# Designing a two-helix minibinder against YhbY

The target is YhbY, an RNA-binding protein involved in ribosome assembly in Gammaproteobacteria. The site spans several strands and their neighboring loops and helices, and it is rich in arginine and lysine.

Target sequence: MSLSETQKRYLRGLGHQLKPIVMVGEAGLSASLLQEYETTLAHHELIKVRVKVGDRVERDALVNELCAKGKAELVQRVGNTALLYRPNPDKKKIVLPNP

Starting binder, 79 residues: SKKKIKKLKKKIANIFDDQADIIQDVILDLFPVEKILKKIFSPDDKEVKKIIKDLKKIKAKLYDIAEELSDLAKRVLSQ

A model of the two together, with the target as the first chain:
Amino acid sequence: MSLSETQKRYLRGLGHQLKPIVMVGEAGLSASLLQEYETTLAHHELIKVRVKVGDRVERDALVNELCAKGKAELVQRVGNTALLYRPNPDKKKIVLPNP
Amino acid sequence: SKKKIKKLKKKIANIFDDQADIIQDVILDLFPVEKILKKIFSPDDKEVKKIIKDLKKIKAKLYDIAEELSDLAKRVLSQ
């Protein structure tokens, strides 16, 4: 999936009002957390996850793993908070602007 | 020592990232204000419209600051 800069900017704008709904701590990516993540991503299409693990290399790796496992695009990361997007064609909620 | 300096750079970067998170939380706390103002005041009230417009600008500035803090964390680690 490829998002234009216009579409990324739109999604970032929507993201400003989003509360982090998935929290990843030192325990990392448990099976229950990954199930919550998948369910939430499919339902909302655009979510914030907060990853605080004390080591930025590990944090970045965990964010990348979430994107890979969720087949989600990383729209933006600010601090420890990542904005992830995956459209759900069966239950579409977000209408992207033209590229 | 290089090891101690690298550890301190990581600490500084973590402080910047943590502050970026806090500012994003501040922005979230401000979002209900527009809805409350529209509930209390006439939609045609020109001063209330200006307050809402200025609040949107303040939230945008806060988000720019959060992004700058996140960028500072990257820049410290690249030194």
């Amino acid at each position: 999936m490829s998002l234009s800069e216009t579409q990324k900017r739109y999604l970032r704008g929507l993201g400003h009002q989003l509360k982090p709904i998935v929290m990843v701590g030192e325990a990392g990516l448990s099976a229950s957390l990954l199930q919550e993540y998948e369910t939430t991503l499919a339902h909302h299409e655009l979510i914030k996850v907060r990853v605080k693990v004390g080591d930025r290399v590990e944090r970045d790796a965990l964010v990348n793993e979430l994107c890979a496992k969720g087949k989600a695009e990383l729209v933006q990361r600010v601090g420890n908070t990542a904005l992830l997007y995956r459209p759900n064609p069966d239950k579409k909620k977000i209408v992207l602007p033209n590229p | 020592s290089k090891k101690k300096i690298k550890k301190l750079k990581k600490k500084i970067a973590n402080i910047f990232d943590d502050q970026a998170d806090i500012i994003q939380d501040v922005i979230l706390d401000l979002f209900p204000v527009e809805k409350i103002l529209k509930k209390i005041f006439s939609p045609d009230d020109k001063e209330v419209k200006k307050i809402i417009k200025d609040l949107k600008k303040i939230k945008a500035k806060l988000y720019d600051i959060a992004e700058e803090l996140s960028d500072l964390a990257k820049r410290v680690l690249s030194q």

All structures and binding effects here come from computation, not experiment.

The binder's first helix lays D17, D18, D21 and D25 against target R50, K52, R56, R59 and N80, while binder L28 and F31 cover target H16 to K19. Its second helix runs past target Q76 to G79. Each round mutates the running best, and every mutation named is in the binder.

## Round 1: D25→E, D29→L, Y63→F, E67→K

Consider these mutations together: relative to the starting design, predicted affinity is lowered. E25 keeps the salt bridge to target R50, and L29 makes no lasting contact. F63 lies against target H16, Q76 and V78, but positions 63 and 67 both lose their hydrogen bonds to that glutamine. Binder D21 also stops packing against target R50.

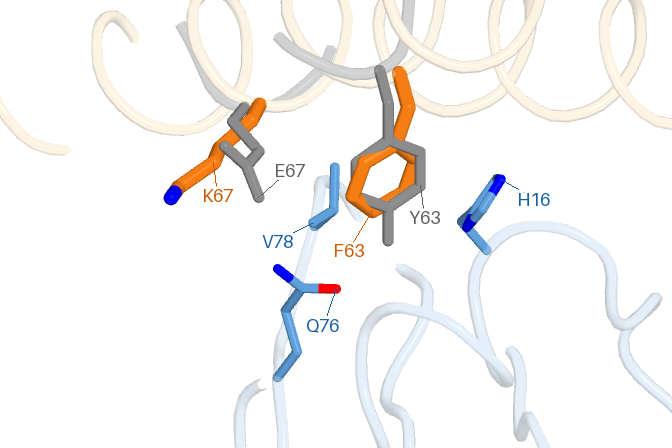
Y63→F and E67→K near target H16, Q76 and V78, with old side chains gray, new ones orange and target residues blue. These views use one predicted model apiece and draw its polar contacts as dashes; a bond that most other predictions lack is treated as absent in the text.

## Round 2: D17→Q, Q24→M, L28→I, E67→K

This variant is predicted to reduce affinity sharply. It cannot be placed reliably on the target, so only the old contacts guide us. D17 paired with target R56 and R59, and Q24 hydrogen-bonded to the backbone of target V78. Glutamine lacks the charge for the first job, and methionine lacks the polar group for the second.

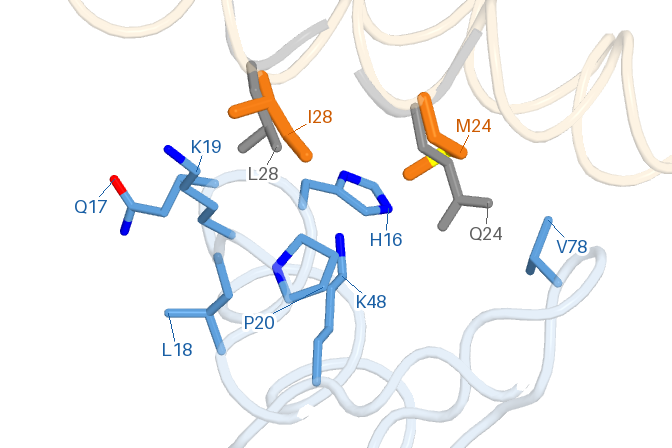
L28→I and Q24→M laid onto the earlier pose, near target H16 to P20, K48 and V78.

## Round 3: D25→E, E67→K

Against the target, this pair makes for a worse binder in the prediction. E25 still reaches target R50, but binder D21 again loses its packing there. K67 trades the hydrogen bond to target Q76 for contact with V78. The longer acid may disturb its neighbor, or the lysine may be unwelcome on so basic a surface.

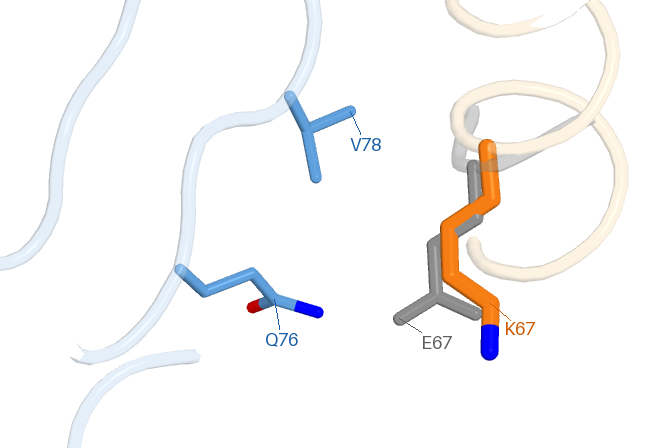
E67→K beside target Q76 and V78.

## Round 4: F31→E, E67→G

In terms of predicted binding, this is a step backward. The F31 ring covered target H16 and Q17, whereas glutamate only grazes the latter. Glycine gives up the hydrogen bond to target Q76 and tends to destabilize helices. Binder N14 gains contact with target R56, apparently too little to compensate.

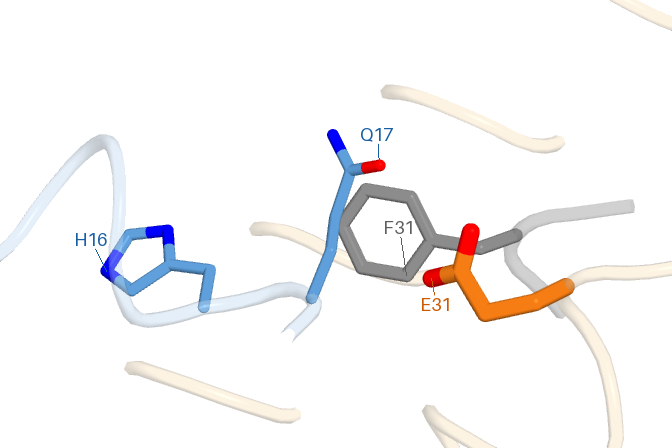
F31→E beside target H16 and Q17.

## Round 5: D18→A, Q24→N, D25→E, Y63→R

With these mutations, predicted affinity falls steeply, and no dependable complex emerges. Alanine cannot replace the bonds from D18 to target K52 and N80. Asparagine may be too short to reach the backbone of target V78, and arginine puts a positive charge where a ring met target H16.

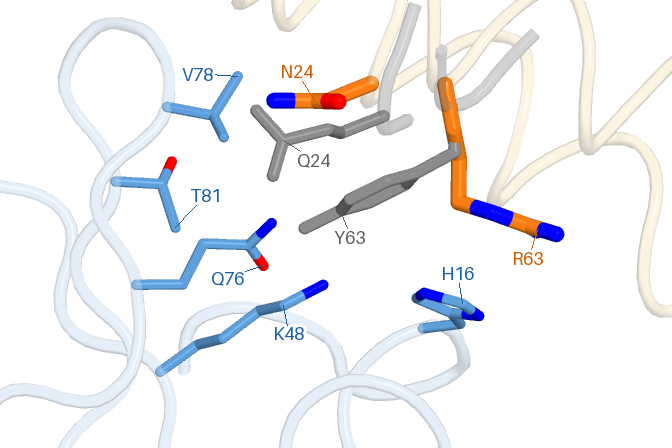
Y63→R and Q24→N with target H16, K48, Q76, V78 and T81.

## Round 6: F31→W, L77→H

This variant is roughly affinity-neutral in the model and is not kept. W31 preserves the contact with target H16 and Q17 and adds a hydrogen bond to the latter, while H77 rests against target R56 as leucine did. Binder Y63 loses its hydrogen bond to target Q76, so gains and losses may cancel.

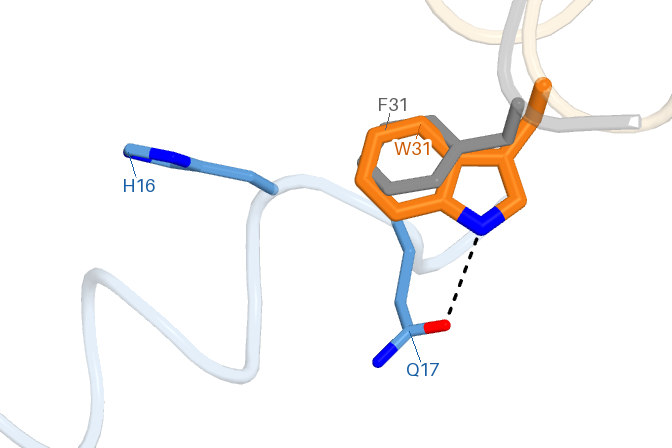
F31→W beside target H16 and Q17.

## Round 7: D17→Y, D21→H, L28→D, Y63→Q

These mutations make for a much worse predicted binder, with no trustworthy placement. D17 held target R56 and R59, and D21 tied together target R50, N80 and T81. Both acids become bulky rings, while a charge replaces the leucine that covered target Q17 to K19. Any of these could be responsible.

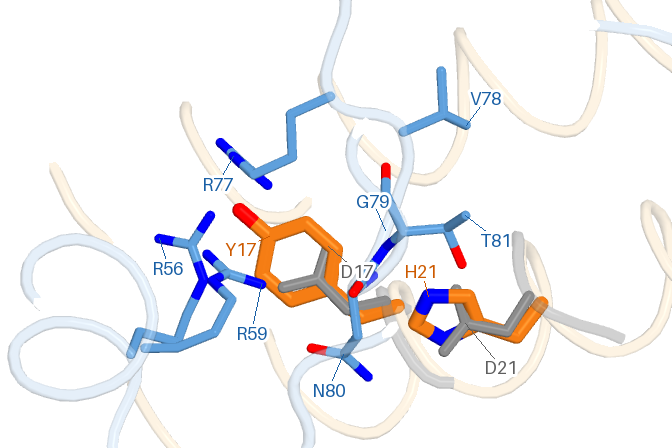
D21→H and D17→Y laid onto the earlier pose, near target R56, R59 and R77 to T81.

## Round 8: A13→Q, K74→E

In terms of predicted binding, this pair is an improvement, and it becomes the running best. K74 sat close to target R77, like charge against like. E74 instead forms salt bridges with target R56 and R77, and binder S70 gains a hydrogen bond to that same R77, though binder D17 lets go of target R56. Q13 only brushes the target, as alanine did, so the charge reversal is the likelier cause, although it is not tested alone.

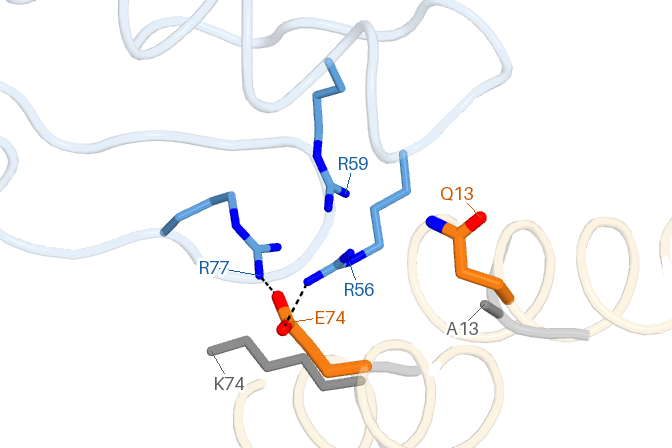
K74→E and A13→Q with target R56, R59 and R77.

## Round 9: Q24→L, D25→R, Y63→E, E67→D

Relative to the new running best, predicted affinity is greatly lowered, and the binding mode is unresolved. R25 would face target R50 with a like charge where there had been a salt bridge. Leucine cannot hydrogen-bond to the backbone of target V78, and E63 removes the ring beside target H16.

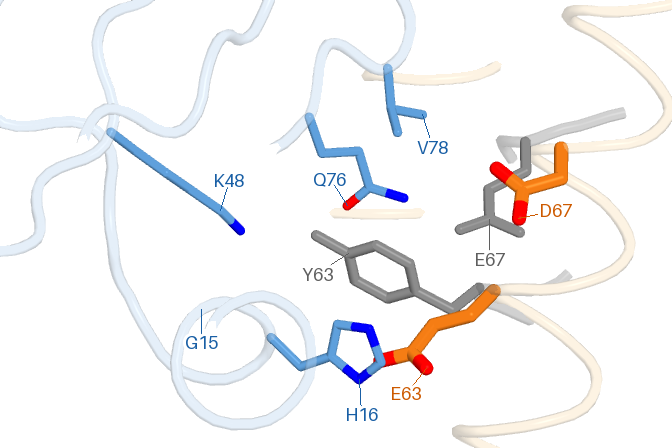
E67→D and Y63→E laid onto the earlier pose, near target G15, H16, K48, Q76 and V78.

## Round 10: D18→S, D21→L

The computed effect is a large loss of affinity, again without a reliable complex. D18 engaged target K52 and N80, and D21 hydrogen-bonded to target N80 and T81. Serine is short and uncharged, and leucine is nonpolar, so the pair probably dismantles the network around this loop.

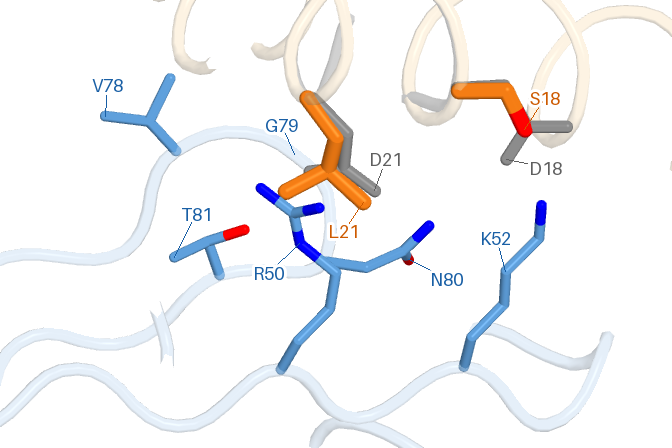
D21→L and D18→S laid onto the earlier pose, near target R50, K52 and V78 to T81.

## Round 11: N14→T, I27→H

Predicted binding is essentially unchanged, and the running best stands. T14 loses the hydrogen bond to the backbone of target G54. H27 meets target H16 more fully than isoleucine did, but binder F31 loses that contact. Elsewhere, binder D21 gains a salt bridge to target R50 as binder S70 releases target R77. The exchange looks about even.

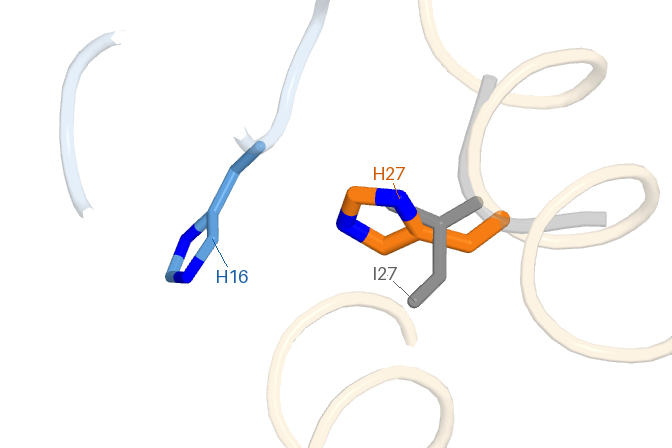
I27→H beside target H16.

## Round 12: D21→F, F31→Y

This is a long step backward in predicted binding, with no convincing placement. Phenylalanine cannot make the aspartate's hydrogen bonds to target N80 and T81, and it may crowd them. Tyrosine looks the milder change, keeping a ring for target H16 and Q17, but the effects cannot be separated.

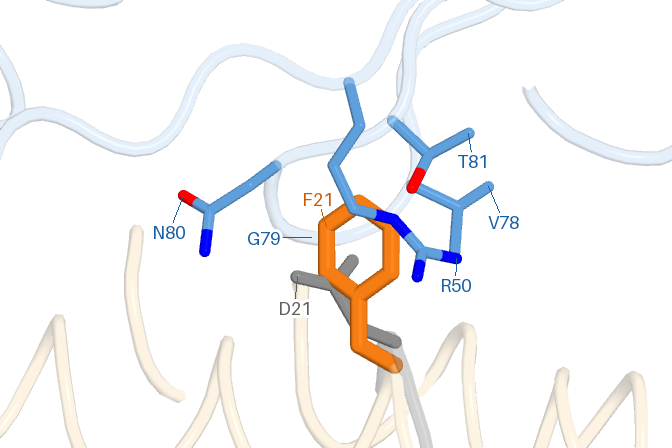
D21→F laid onto the earlier pose, near target R50 and V78 to T81.

## Round 13: Q13→Y, L28→K, Y63→R, E74→G

Here predicted affinity drops heavily, and the binder shifts position. K28 leaves the leucine's patch at target Q17 to K19 and ends up near the like charge of target R50. G74 forfeits the bridges to target R56 and R77, and binder D18 loses target K52. New hydrogen bonds, including Y13 to target R77 and R63 to target H16, apparently cannot offset the poorer charge pairing.

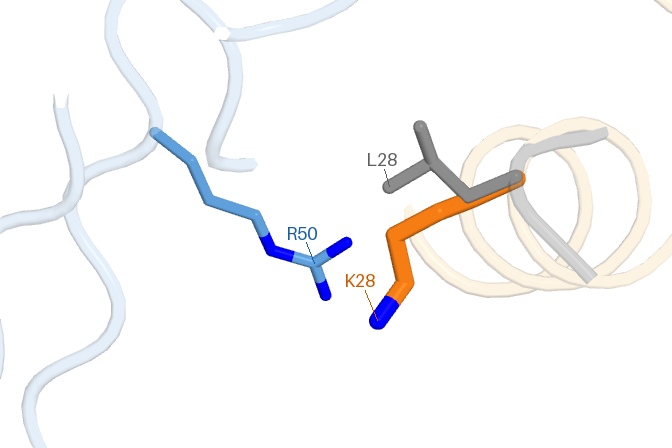
L28→K near target R50, with the old binder laid onto the new pose.

## Round 14: A20→Q, F31→Y

This variant is strongly affinity-reducing in the model, and its position is uncertain. A20 lay just within reach of target V78 and G79, where glutamine may not fit. F31→Y has now accompanied two large losses, though, so its hydroxyl near target H16 and Q17 is also suspect. The contacts do not settle it.

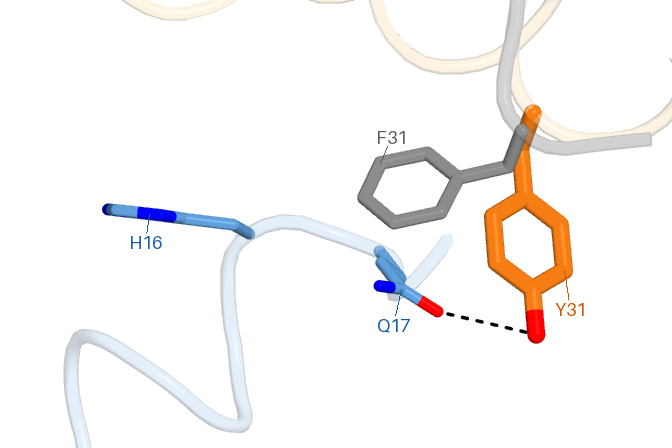
F31→Y beside target H16 and Q17.

## Round 15: V48→T, Y63→F, E67→I, S70→D

Together these make for a better predicted binder, and all are carried forward. D70 keeps the serine's contacts with target V78 and G79 and adds salt bridges to target R56 and R77, plus a backbone hydrogen bond with the former. Binder E74 releases target R77, while binder D17 regains target R56.

F63 extends its contact from target H16 to V78. I67 gives up the hydrogen bond to target Q76, which suggests that bond is dispensable, and T48 makes no lasting contact. An acid between arginines is the most appealing explanation, though nothing isolates it.

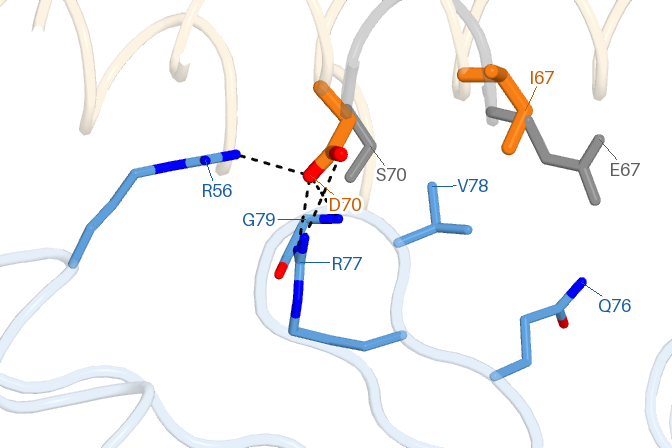
S70→D and E67→I with target R56 and Q76 to G79.

## Round 16: Q13→A, L28→V, P32→K, V33→P

In terms of predicted binding, this is a gain, and it becomes the running best. V28 covers target Q17, L18 and K19 as leucine did, A13 drops a contact with target R56, and positions 32 and 33 stay clear of the target. Binder N14 now nestles against target G54, and binder D21 gains a backbone hydrogen bond with target R50, while binder K10 and A73 lose some packing. Moving the proline might reseat the first helix, but the contacts offer no clear explanation.

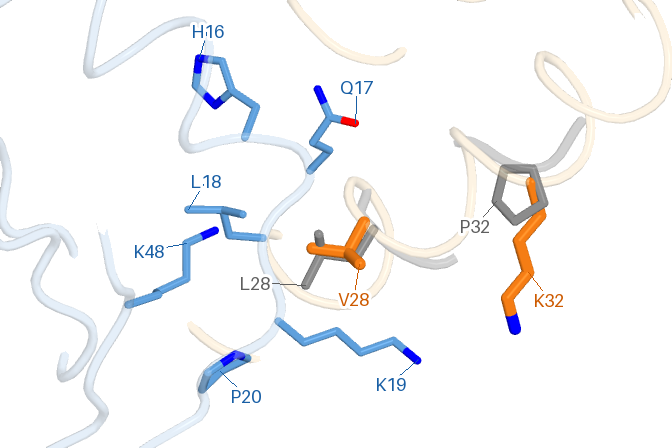
L28→V and P32→K with target H16 to P20 and K48.

## Round 17: D21→E, V28→A

Relative to the running best, predicted affinity is lowered. E21 forms a salt bridge with target R50 but loses the hydrogen bonds to target N80 and T81. Binder D18 and D25 also lose their bonds to target N80 and R50, respectively. A28 no longer reaches target L18, although binder D29 picks up target K19. Charge alone seems insufficient at position 21, where length probably matters too.

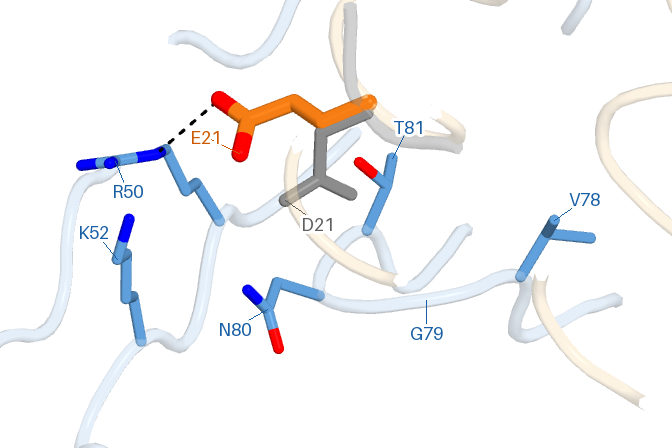
D21→E with target R50, K52 and V78 to T81.

## Round 18: N14→D, F31→E, D70→K, A73→S

This variant is predicted to cost a great deal of affinity, and no reliable complex forms. K70 would put a positive charge where aspartate bridged target R56 and R77, a likely source of repulsion. The ring against target H16 and Q17 also goes, and the asparagine that bonded to target G54 is replaced.

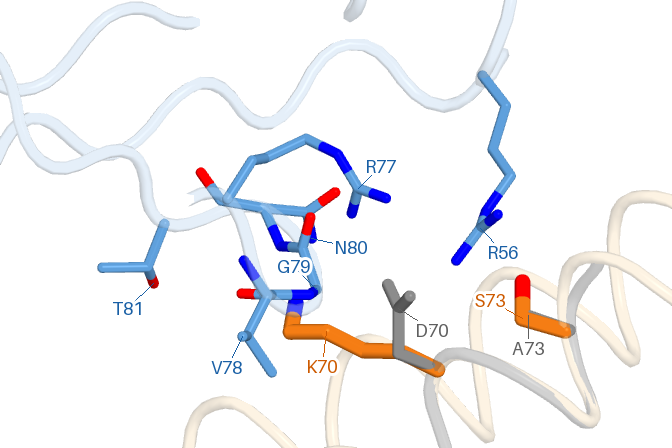
D70→K and A73→S laid onto the earlier pose, near target R56 and R77 to T81.

## Round 19: D21→N, F31→E, L72→F, E74→K

These mutations make for a far worse binder in the prediction. N21 keeps much of the aspartate's network but loses hydrogen bonds with target R50 and the N80 side chain. K74 abandons the salt bridge to target R56, E31 only skims target Q17, and F72 makes no lasting contact. Binder I27 and K59 gain hydrogen bonds to target Q17, seemingly too little to repay the lost charges and ring.

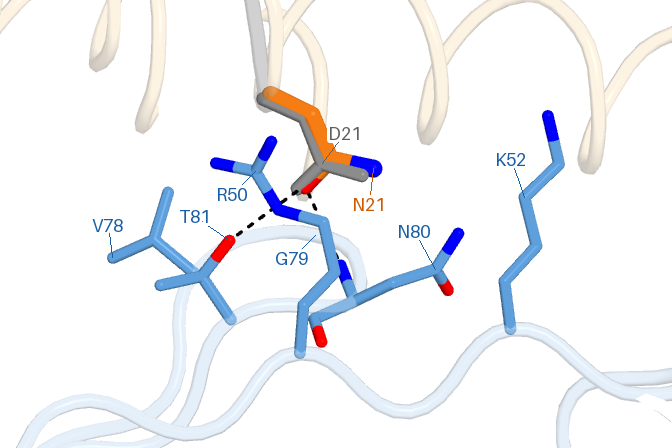
D21→N with target R50, K52 and V78 to T81.

## The final design

The best design overall comes from round 16. It is predicted to bind far better than the start, with a confidently modelled interface. It carries L28→V, P32→K, V33→P, V48→T, Y63→F, E67→I, S70→D and K74→E, with position 13 back at alanine.

Final sequence: SKKKIKKLKKKIANIFDDQADIIQDVIVDLFKPEKILKKIFSPDDKETKKIIKDLKKIKAKLFDIAIELDDLAERVLSQ

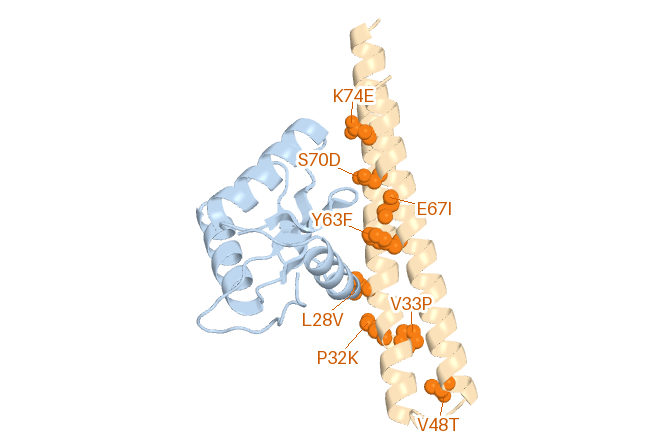
The whole final complex, with the target pale blue, the binder pale orange and side chains that differ from the start as orange spheres.

## What YhbY wants from a binder

The predictions favor acids matched to the target's basic residues. On the first helix, binder D17 pairs with target R56 and R59, D18 with target K52, and D25 with target R50. Aspartate is preferred at binder position 21, where it hydrogen-bonds to target N80 and T81; every variant replacing it scores lower in predicted affinity. On the second helix, binder D70 bridges target R56 and R77, and binder E74 adds its charge at target R56.

Around these, the models favor glutamine at binder position 24 for the backbone of target V78, and a medium aliphatic side chain such as valine at 28 for target Q17 to K19. They favor phenylalanine at 31 and 63, both against target H16, with tryptophan apparently tolerated at 31. Binder K10, N14 and L77 add contacts with target D55, G54 and R56, respectively.

The predictions argue against positive charges at binder positions 25, 28, 70 and 74, against removing the first helix's aspartates, and against swapping the rings at 31 and 63 for charged side chains. Because the mutations always come in groups, each single-position preference remains an inference.